A valine at the junction of a loop and a strand lies amid the binding site on the target, a putative deoxyuridine 5'-triphosphate nucleotidohydrolase from the DPANN group. The binder is a 125-residue nanobody. All structures, and the effect of every edit, are computed rather than measured.

Target sequence: MSVKNGNFVAGCIAQDINKDIQTQPCGFDLTLKEIYEITGAGTIGFLNKNLPEYKKIFDSNEAVQIFLKKGTYKIIFNEIVKIPKNCIGLVFPRSTLLRMGCEIHTAVWDAGYVGRGEALLNVFNEHGIYMEKNTRICQMILQEADNPLKTYNGNYQYSNM

Starting nanobody: EVQLLESGGGEVQPGGSLRLSCAASGFTFRNLPMSWYRQAPGKQREWVSTIYVSGYTEYAESVKGRFTISRDNAKNTLYLQMSSLRAEDTAVYYCAKGEMKDGVVYDPKTDLDYWGQGTLVTVKP

Folding the sequences together gives this model.
């Protein structure tokens, strides 16, 4: 089982900003498209869920920069990712974002998932952060999976496309 | 009060060079993208170049390779180095700052906050 090189990951990506800059030795950088505030409570149970309401506060099609005060945000990436049926995707924040007192997390990207992914962004810095559109905020790696039981067929397939 | 003061315009022969400056005050210069626009006689104002906070730069196709935008955050000054000037570059050149509304800076083509008084560049035949 191996971690795939950057060219392999790049081949699974569409709508990237600059493939040369985003390609890393064993991963591919993902870029900022949209930011949302979370404006309500959600419910999560063993079998059921009810997502909270969201308010879009940044759209790279309209705006070039945003100041974010301390808080928790949902982001959407520019990239459309097709996870191979024999891999999973894992995402880690860029060290620069961590040095600015922020973190970003995703869930596991299951084998066979196709979509424009989402992430949780936390701004812990009391002084906030300025973010430009299309900035590289995290890196995706792909890891080979040993015979996945089934490929992704969940509620978020083809999301944000 | 926001102030943007352009300077450095003048007359120049074709193929010549000029350096425009824009002195900025009344806002936190280092935290906003800055742009140059121009308006030729009888024409609409057109975008020339933008420099972002990160130092990333963009140019209109008509000026790529001939103009260089830069900024000096310590001096609150925006620059436009123009070279290989042509008659069609004759215009009044304006600097413009990005507008921050509720923490968001929008694209200059859709929402512009403030322009300077402009500086005239004339390229003689």
């Amino acid at each position: 089982m191996s971690v795939k090189n950057g060219n392999f990951v790049a081949g699974c990506i569409a709508q990237d900003i600059n493939k040369d800059i985003q390609t890393q030795p064993c991963g591919f950088d993902l870029t900022l498209k949209e930011i949302y505030e979370i404006t309500g409570a959600g419910t999560i149970g063993f079998l059921n869920k009810n997502l909270p309401e969201y308010k879009k506060i940044f759209d790279s099609n309209e705006a070039v920069q945003i100041f974010l005060k301390k808080g928790t945000y949902k982001i959407i990436f520019n990239e459309i990712v097709k996870i191979p049926k024999n891999c999973i995707g894992l995402v880690f924040p860029r060290s620069t974002l961590l040095r600015m007192g922020c973190e970003i997390h995703t869930a596991v990207w299951d084998a066979g998932y196709v979509g424009r992914g989402e992430a949780l962004l936390n701004v812990f810095n009391e002084h906030g952060i300025y973010m430009e559109k299309n900035t590289r905020i995290c890196q995706m790696i792909l890891q080979e999976a040993d015979n996945p039981l089934k490929t992704y067929n969940g509620n978020y397939q083809y999301s944000n496309m | 009060e926001v102030q943007l003061l352009e300077s450095g315009g003048g007359e120049v022969q074709p193929g010549g060079s000029l350096r425009l400056s824009c002195a900025a005050s009344g806002f936190t210069f280092r935290n906003l993208p800055m742009s140059w626009y121009r308006q030729a006689p009888g024409k609409q104002r057109e975008w020339v170049s933008t420099i972002y906070v990160s130092g990333y730069t963009e140019y209109a196709e008509s000026v790529k390779g001939r103009f260089t935008i830069s900024r000096d955050n310590a001096k609150n000054t925006l620059y436009l180095q123009m070279s290989s000037l042509r008659a069609e570059d004759t215009a009044v050149y304006y600097c413009a700052k990005g507008e921050m509304k509720d923490g968001v800076v929008y694209d200059p083509k859709t929402d512009l906050d403030y322009w300077g008084q402009g500086t005239l560049v004339t390229v003689k035949p």

Numbering is sequential along each chain, with no antibody scheme applied, and residues belong to the nanobody unless marked as the target's. In the starting design, the first incumbent, CDR3 pairs backbone to backbone with the target: G103 with target F67, V105 with target V64 and Q65, and D107 with target E62. CDR1 meets target Q65 and Y130, and CDR2 meets target V64 and E132.

Judged against the incumbent, Y52H/G103M/Y106H/D107R confers greatly diminished predicted binding. It replaces the tyrosines resting on target V64 (Y52) and on target E62 and A63 (Y106), along with both ends of the CDR3 pairing. A side chain at 103 might hinder that pairing, but the candidate has no reliable pose in which to check.

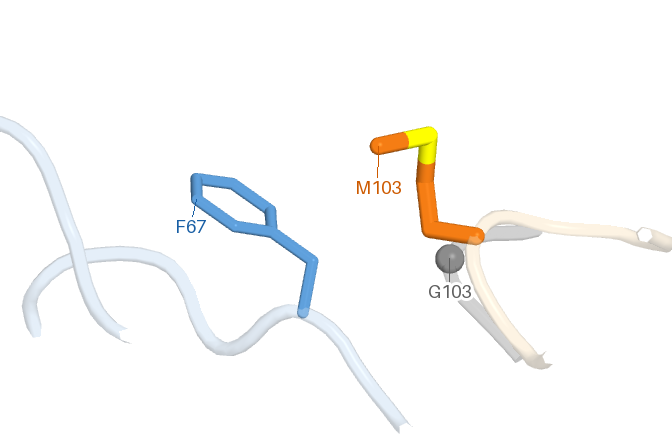
G103M is shown near target F67, with the old residue in gray, the new in orange and the target in blue. Each close-up shows one of several predicted models, with close polar atoms joined by dashes; only those that persist from model to model count as bonds in the text.

In brief, the prediction for N31I/Y52F/S54E/Y106V is much worse. Isoleucine cannot reproduce the side-chain hydrogen bond from N31 to target Y130, and glutamate at 54 may repel target E132, the serine's partner. Two packing tyrosines also change, and the binding mode becomes uncertain.

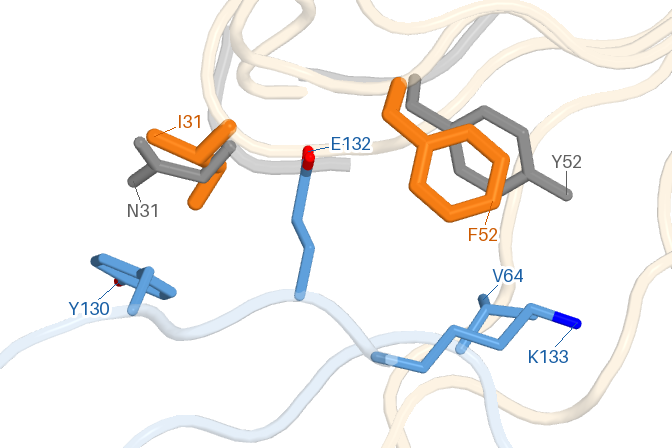
Y52F and N31I are shown with target V64, Y130, E132 and K133.

L32A/Y106F pushes predicted binding sharply downward. L32 only grazes target Q65, and phenylalanine retains the ring that Y106 lays on target E62 and A63. These contacts do not explain why no dependable pose remains.

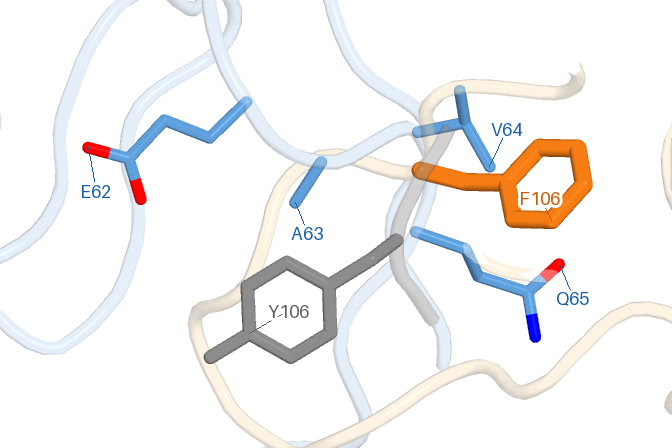
Y106F is overlaid on the incumbent's pose beside target E62, A63, V64 and Q65.

Relative to the incumbent, N31D/Y52P/Y106L/T110N confers essentially no change in predicted binding. D31 keeps the backbone bond to target Q65 but loses target Y130, P52 and L106 merely brush the surface, and position 110 stays clear. New contacts may compensate: G55 and Y56 hydrogen-bond to target E132 and N18, respectively, and E58 forms a salt bridge with target K133. The edits are not retained.

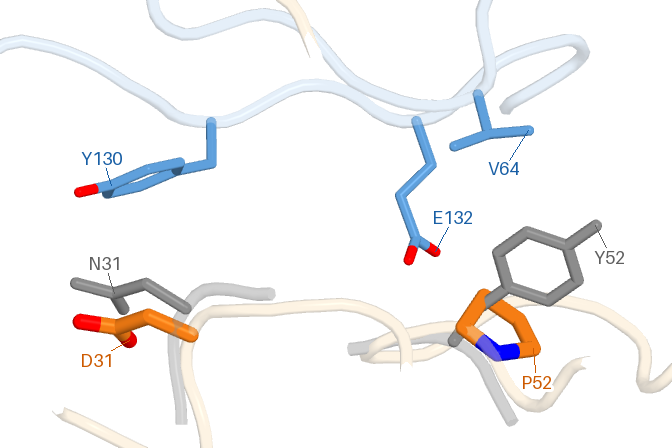
N31D and Y52P are shown with target V64, Y130 and E132.

In a word, the prediction for L32F/P33A/D107A/P108G is worse. Of the original residues, only D107 bonds to the target, through its backbone. Removing two prolines may loosen CDR1 and CDR3, although the candidate cannot be placed with confidence.

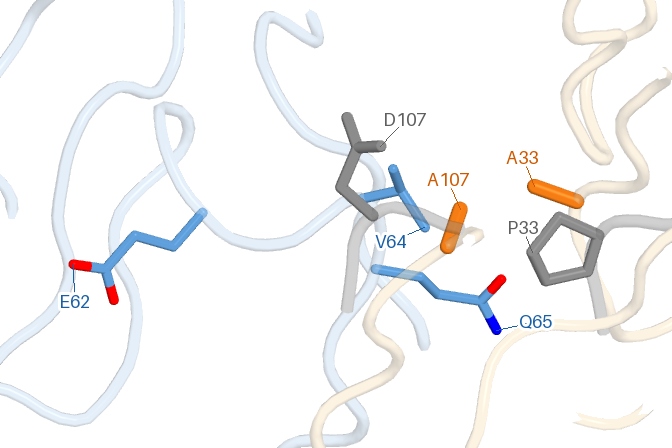
D107A and P33A are shown with target E62, V64 and Q65.

P33A/Y106K moves expected binding downward. P33 lies lightly against target Q65, and Y106 covers target E62 and A63. Lysine could in principle pair with that glutamate, but no settled pose supports the idea.

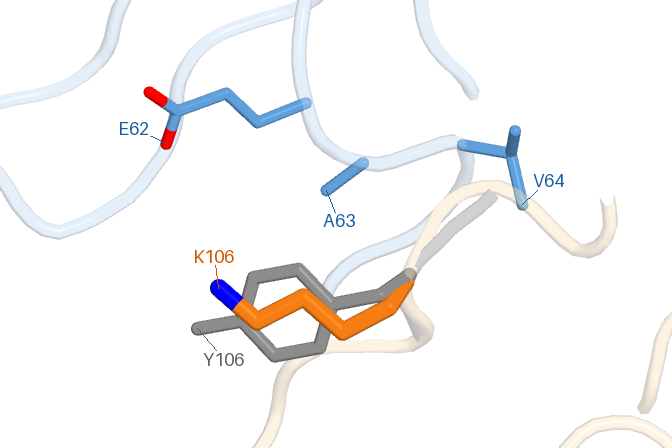
Y106K is shown with target E62, A63 and V64.

Judged against the incumbent, V53I/L112I confers improved predicted binding. In CDR2, I53 keeps the backbone bond to target E132 and adds packing against target Q65 and E132, plausibly through its extra carbon. Position 112 has no stable target contact before or after, though an indirect contribution is possible. Y106 loses its packing on target E62. Both edits are carried forward.

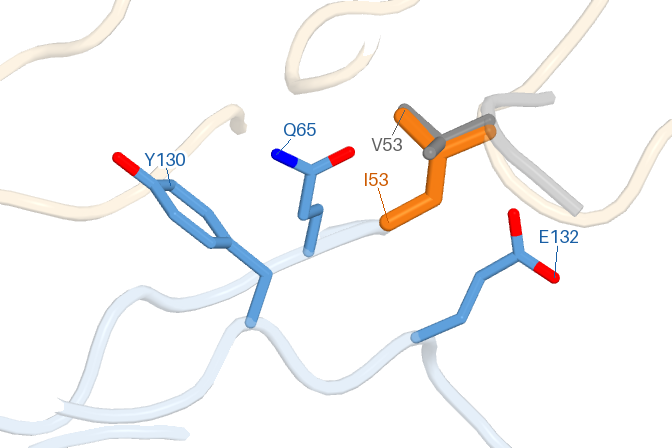
V53I is shown with target Q65, Y130 and E132.

Summed up, T28S/I53V/K109V/T110G is predicted to be far worse. V53 keeps only the backbone bond, N31 loses its hydrogen bond to target Y130, and P108 leaves target V64. The other three edited positions make no lasting target contact, which suggests, without proving, that the shorter side chain at 53 is costly.

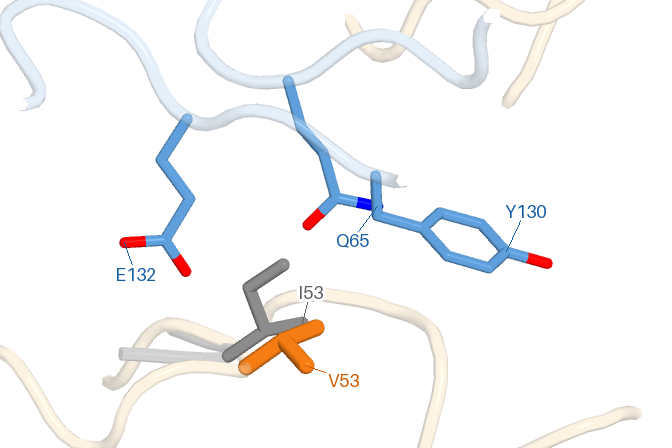
I53V is shown with target Q65, Y130 and E132.

N31E/D107L drives modelled binding steeply downward. N31 bonds to target Q65 and Y130, whereas D107 has no persistent contact in this incumbent. A longer, charged residue at 31 might disturb CDR1 in this setting, but without a trustworthy pose the cause is unresolved.

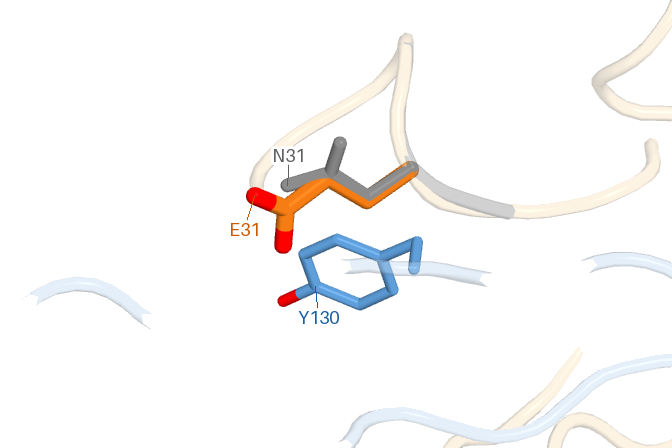
N31E is overlaid on the incumbent's pose beside target Y130.

Compared with the incumbent, I53W/S54N confers greatly diminished predicted binding. Both positions lose their hydrogen bonds to target E132, leaving only the tryptophan's packing there. N31 loses its bond to target Y130, and Y52 and P108 come off target V64, as though the bulkier pair displaces the surrounding loops.

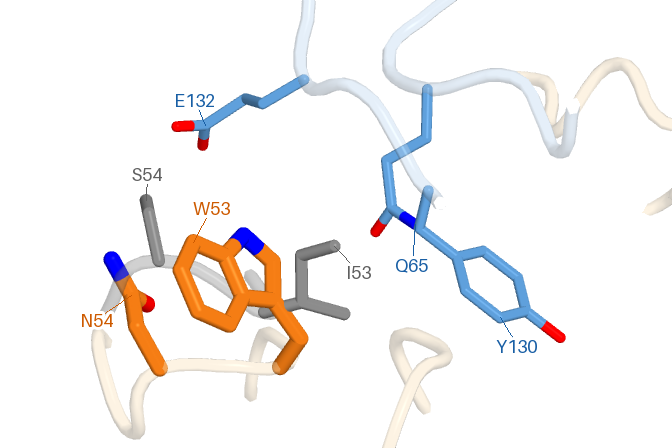
I53W and S54N are shown with target Q65, Y130 and E132.

In a word, the prediction for N31E/Y52F/E99R/P108K is better. E31 preserves the asparagine's contacts, while R99, like E99, has no regular target partner. F52, lacking the hydroxyl, extends its packing from target V64 to target E132 and K133, whose aliphatic stems can accommodate a nonpolar ring. K108 trades packing on target V64 for a hydrogen bond to the backbone of target N61. V104, Y106 and D107 also gain packing on target F58, E62 and V64, respectively. All four edits enter the incumbent, with their separate contributions unknown.

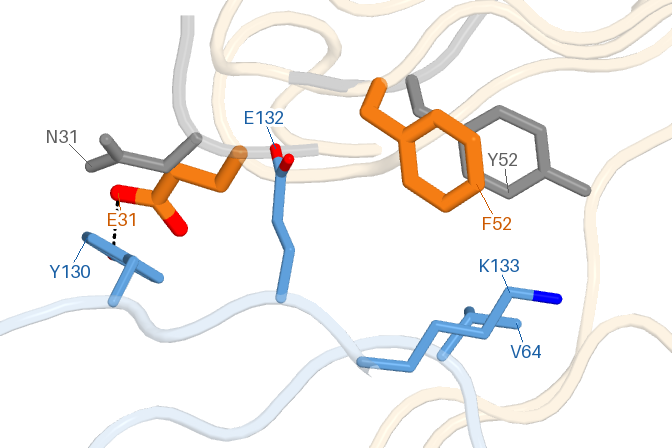
N31E and Y52F are shown with target V64, Y130, E132 and K133.

S54N/Y56N pushes predicted binding far downward. S54 holds target E132 through both backbone and hydroxyl, while Y56 only skims it. No reliable pose emerges, but a second setback involving S54N suggests that an amide substitutes poorly for the small hydroxyl.

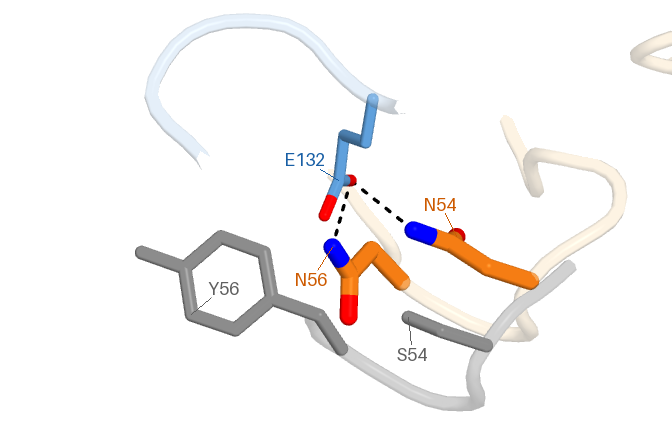
S54N and Y56N are shown with target E132.

Judged against the incumbent, D102N/D107L confers improved predicted binding. L107 rests on target V64 as the aspartate does, but offers a hydrophobic partner, and position 102 remains without a stable contact. Shedding two negative charges may also suit a site containing two glutamates. E31 loses its contacts with target Y130. Both edits are kept, so the incumbent now carries E31 and L107, a pair that fares badly in the earlier background.

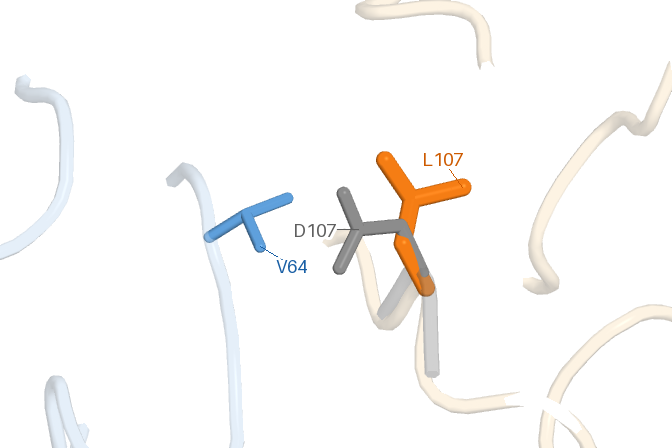
D107L is shown with target V64.

Put simply, E31L/I53T is predicted to be worse. L31 maintains the backbone bond to target Q65. T53 gains a hydrogen bond to target Q65 but gives up packing on target Q65 and Y130 and the backbone bond to target E132. The exchange appears unfavorable, even with P33 now lying against target V64.

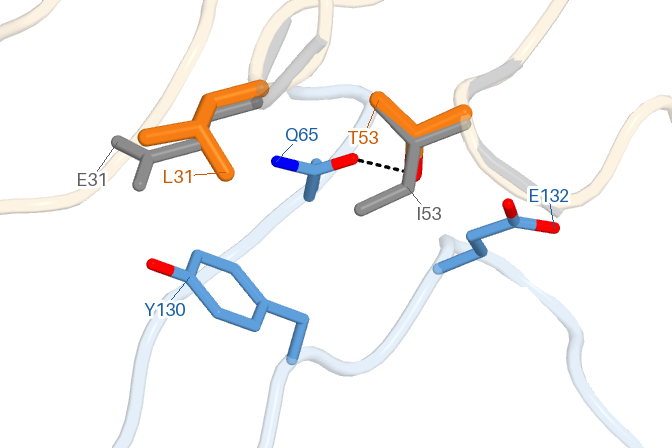
I53T and E31L are shown with target Q65, Y130 and E132.

E31N/F52Y/I53V/K108A sends computed binding sharply downward. Position 31 keeps its backbone bond, but Y52 loses target K133, V53 loses packing on target Q65 and Y130, and A108 lacks the amine that can bond to target N61. These losses probably add together.

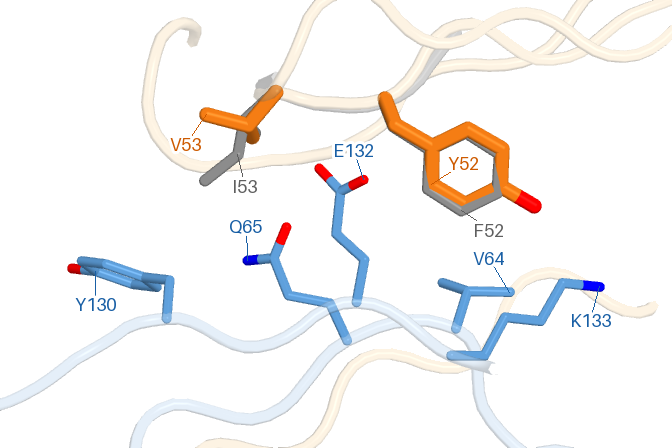
F52Y and I53V are shown with target V64, Q65, Y130, E132 and K133.

Relative to the incumbent, E31N/P33G/F52Y/I53V confers much diminished predicted binding. N31 and V53 keep their backbone bonds, but Y52 misses target K133, V53 reaches target Q65 without target Y130, and G33 loses the proline's faint contacts. The salt bridge from E58 to target K133 and the packing of V104 on target F58 also disappear. Retaining K108 is thus insufficient to offset these edits.

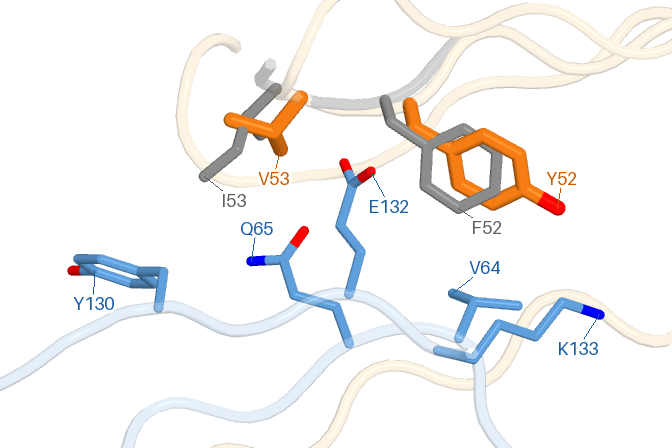
F52Y and I53V are drawn among target V64, Q65, Y130, E132 and K133.

In brief, the prediction for P33Q/Y56K is far worse. P33 only grazes target V64 and Q65, as Y56 does target E132, so direct contacts do not account for the loss of a defined pose. The proline may help to shape CDR1.

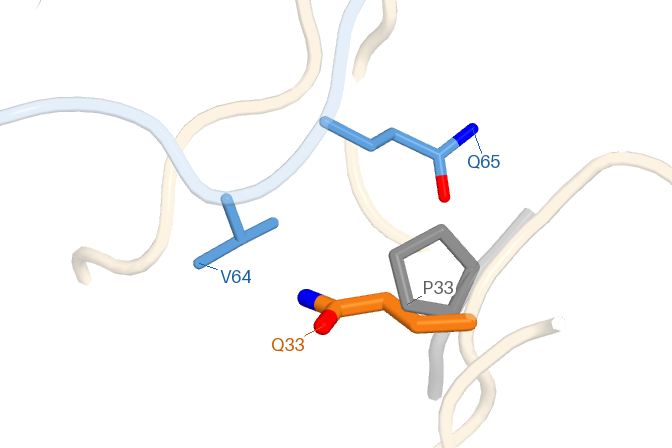
P33Q is shown with target V64 and Q65.

I53H/Y106N pushes expected binding steeply downward. More polar side chains replace the isoleucine on target Q65 and Y130 and the ring on target E62 and A63. Weakened packing in both loops is plausible, although the pose is too uncertain to confirm it.

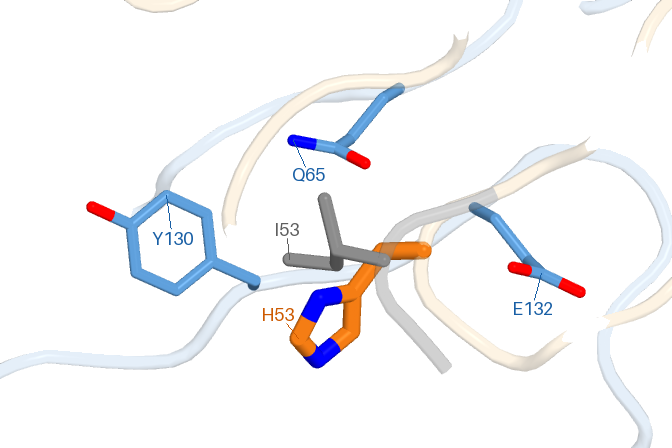
I53H is shown with target Q65, Y130 and E132.

The best design overall carries N31E/Y52F/V53I/E99R/D102N/D107L/P108K/L112I. Its interface is confidently modelled, and it is predicted to bind far better than the starting nanobody.

Final sequence: EVQLLESGGGEVQPGGSLRLSCAASGFTFRELPMSWYRQAPGKQREWVSTIFISGYTEYAESVKGRFTISRDNAKNTLYLQMSSLRAEDTAVYYCAKGRMKNGVVYLKKTDIDYWGQGTLVTVKP

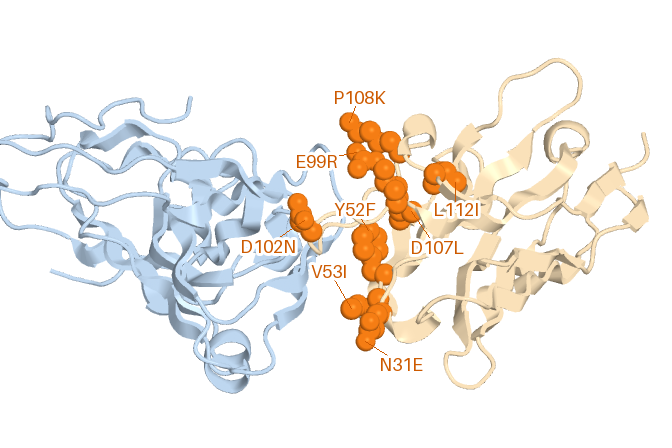
The final complex is shown with the target in pale blue, the binder in pale orange and side chains that differ from the start as orange spheres.

The predictions favor a binder whose CDR3 pairs with the backbone of target V64, Q65 and F67 through G103 and V105. Around this pairing they favor hydrophobic or aromatic side chains, with V104 on target F58 and I66, Y106 on target E62 and A63, and V105 and L107 on target V64, plus a lysine at 108 to reach target N61. In CDR2 they favor phenylalanine at 52, isoleucine at 53 against target Q65 and Y130, a small hydroxyl at 54 for target E132, and an acidic residue at 58 for target K133. Position 31 bonds to target Q65 through its backbone, a contact that several side chains allow.

Because every candidate combines edits, the cautions are inferences. The predictions disfavor smaller, polar or aromatic residues at 53, larger residues at 54, and loss of P33. Replacing Y106 is also risky, as only the candidate with leucine there holds level, and that one gains contacts elsewhere.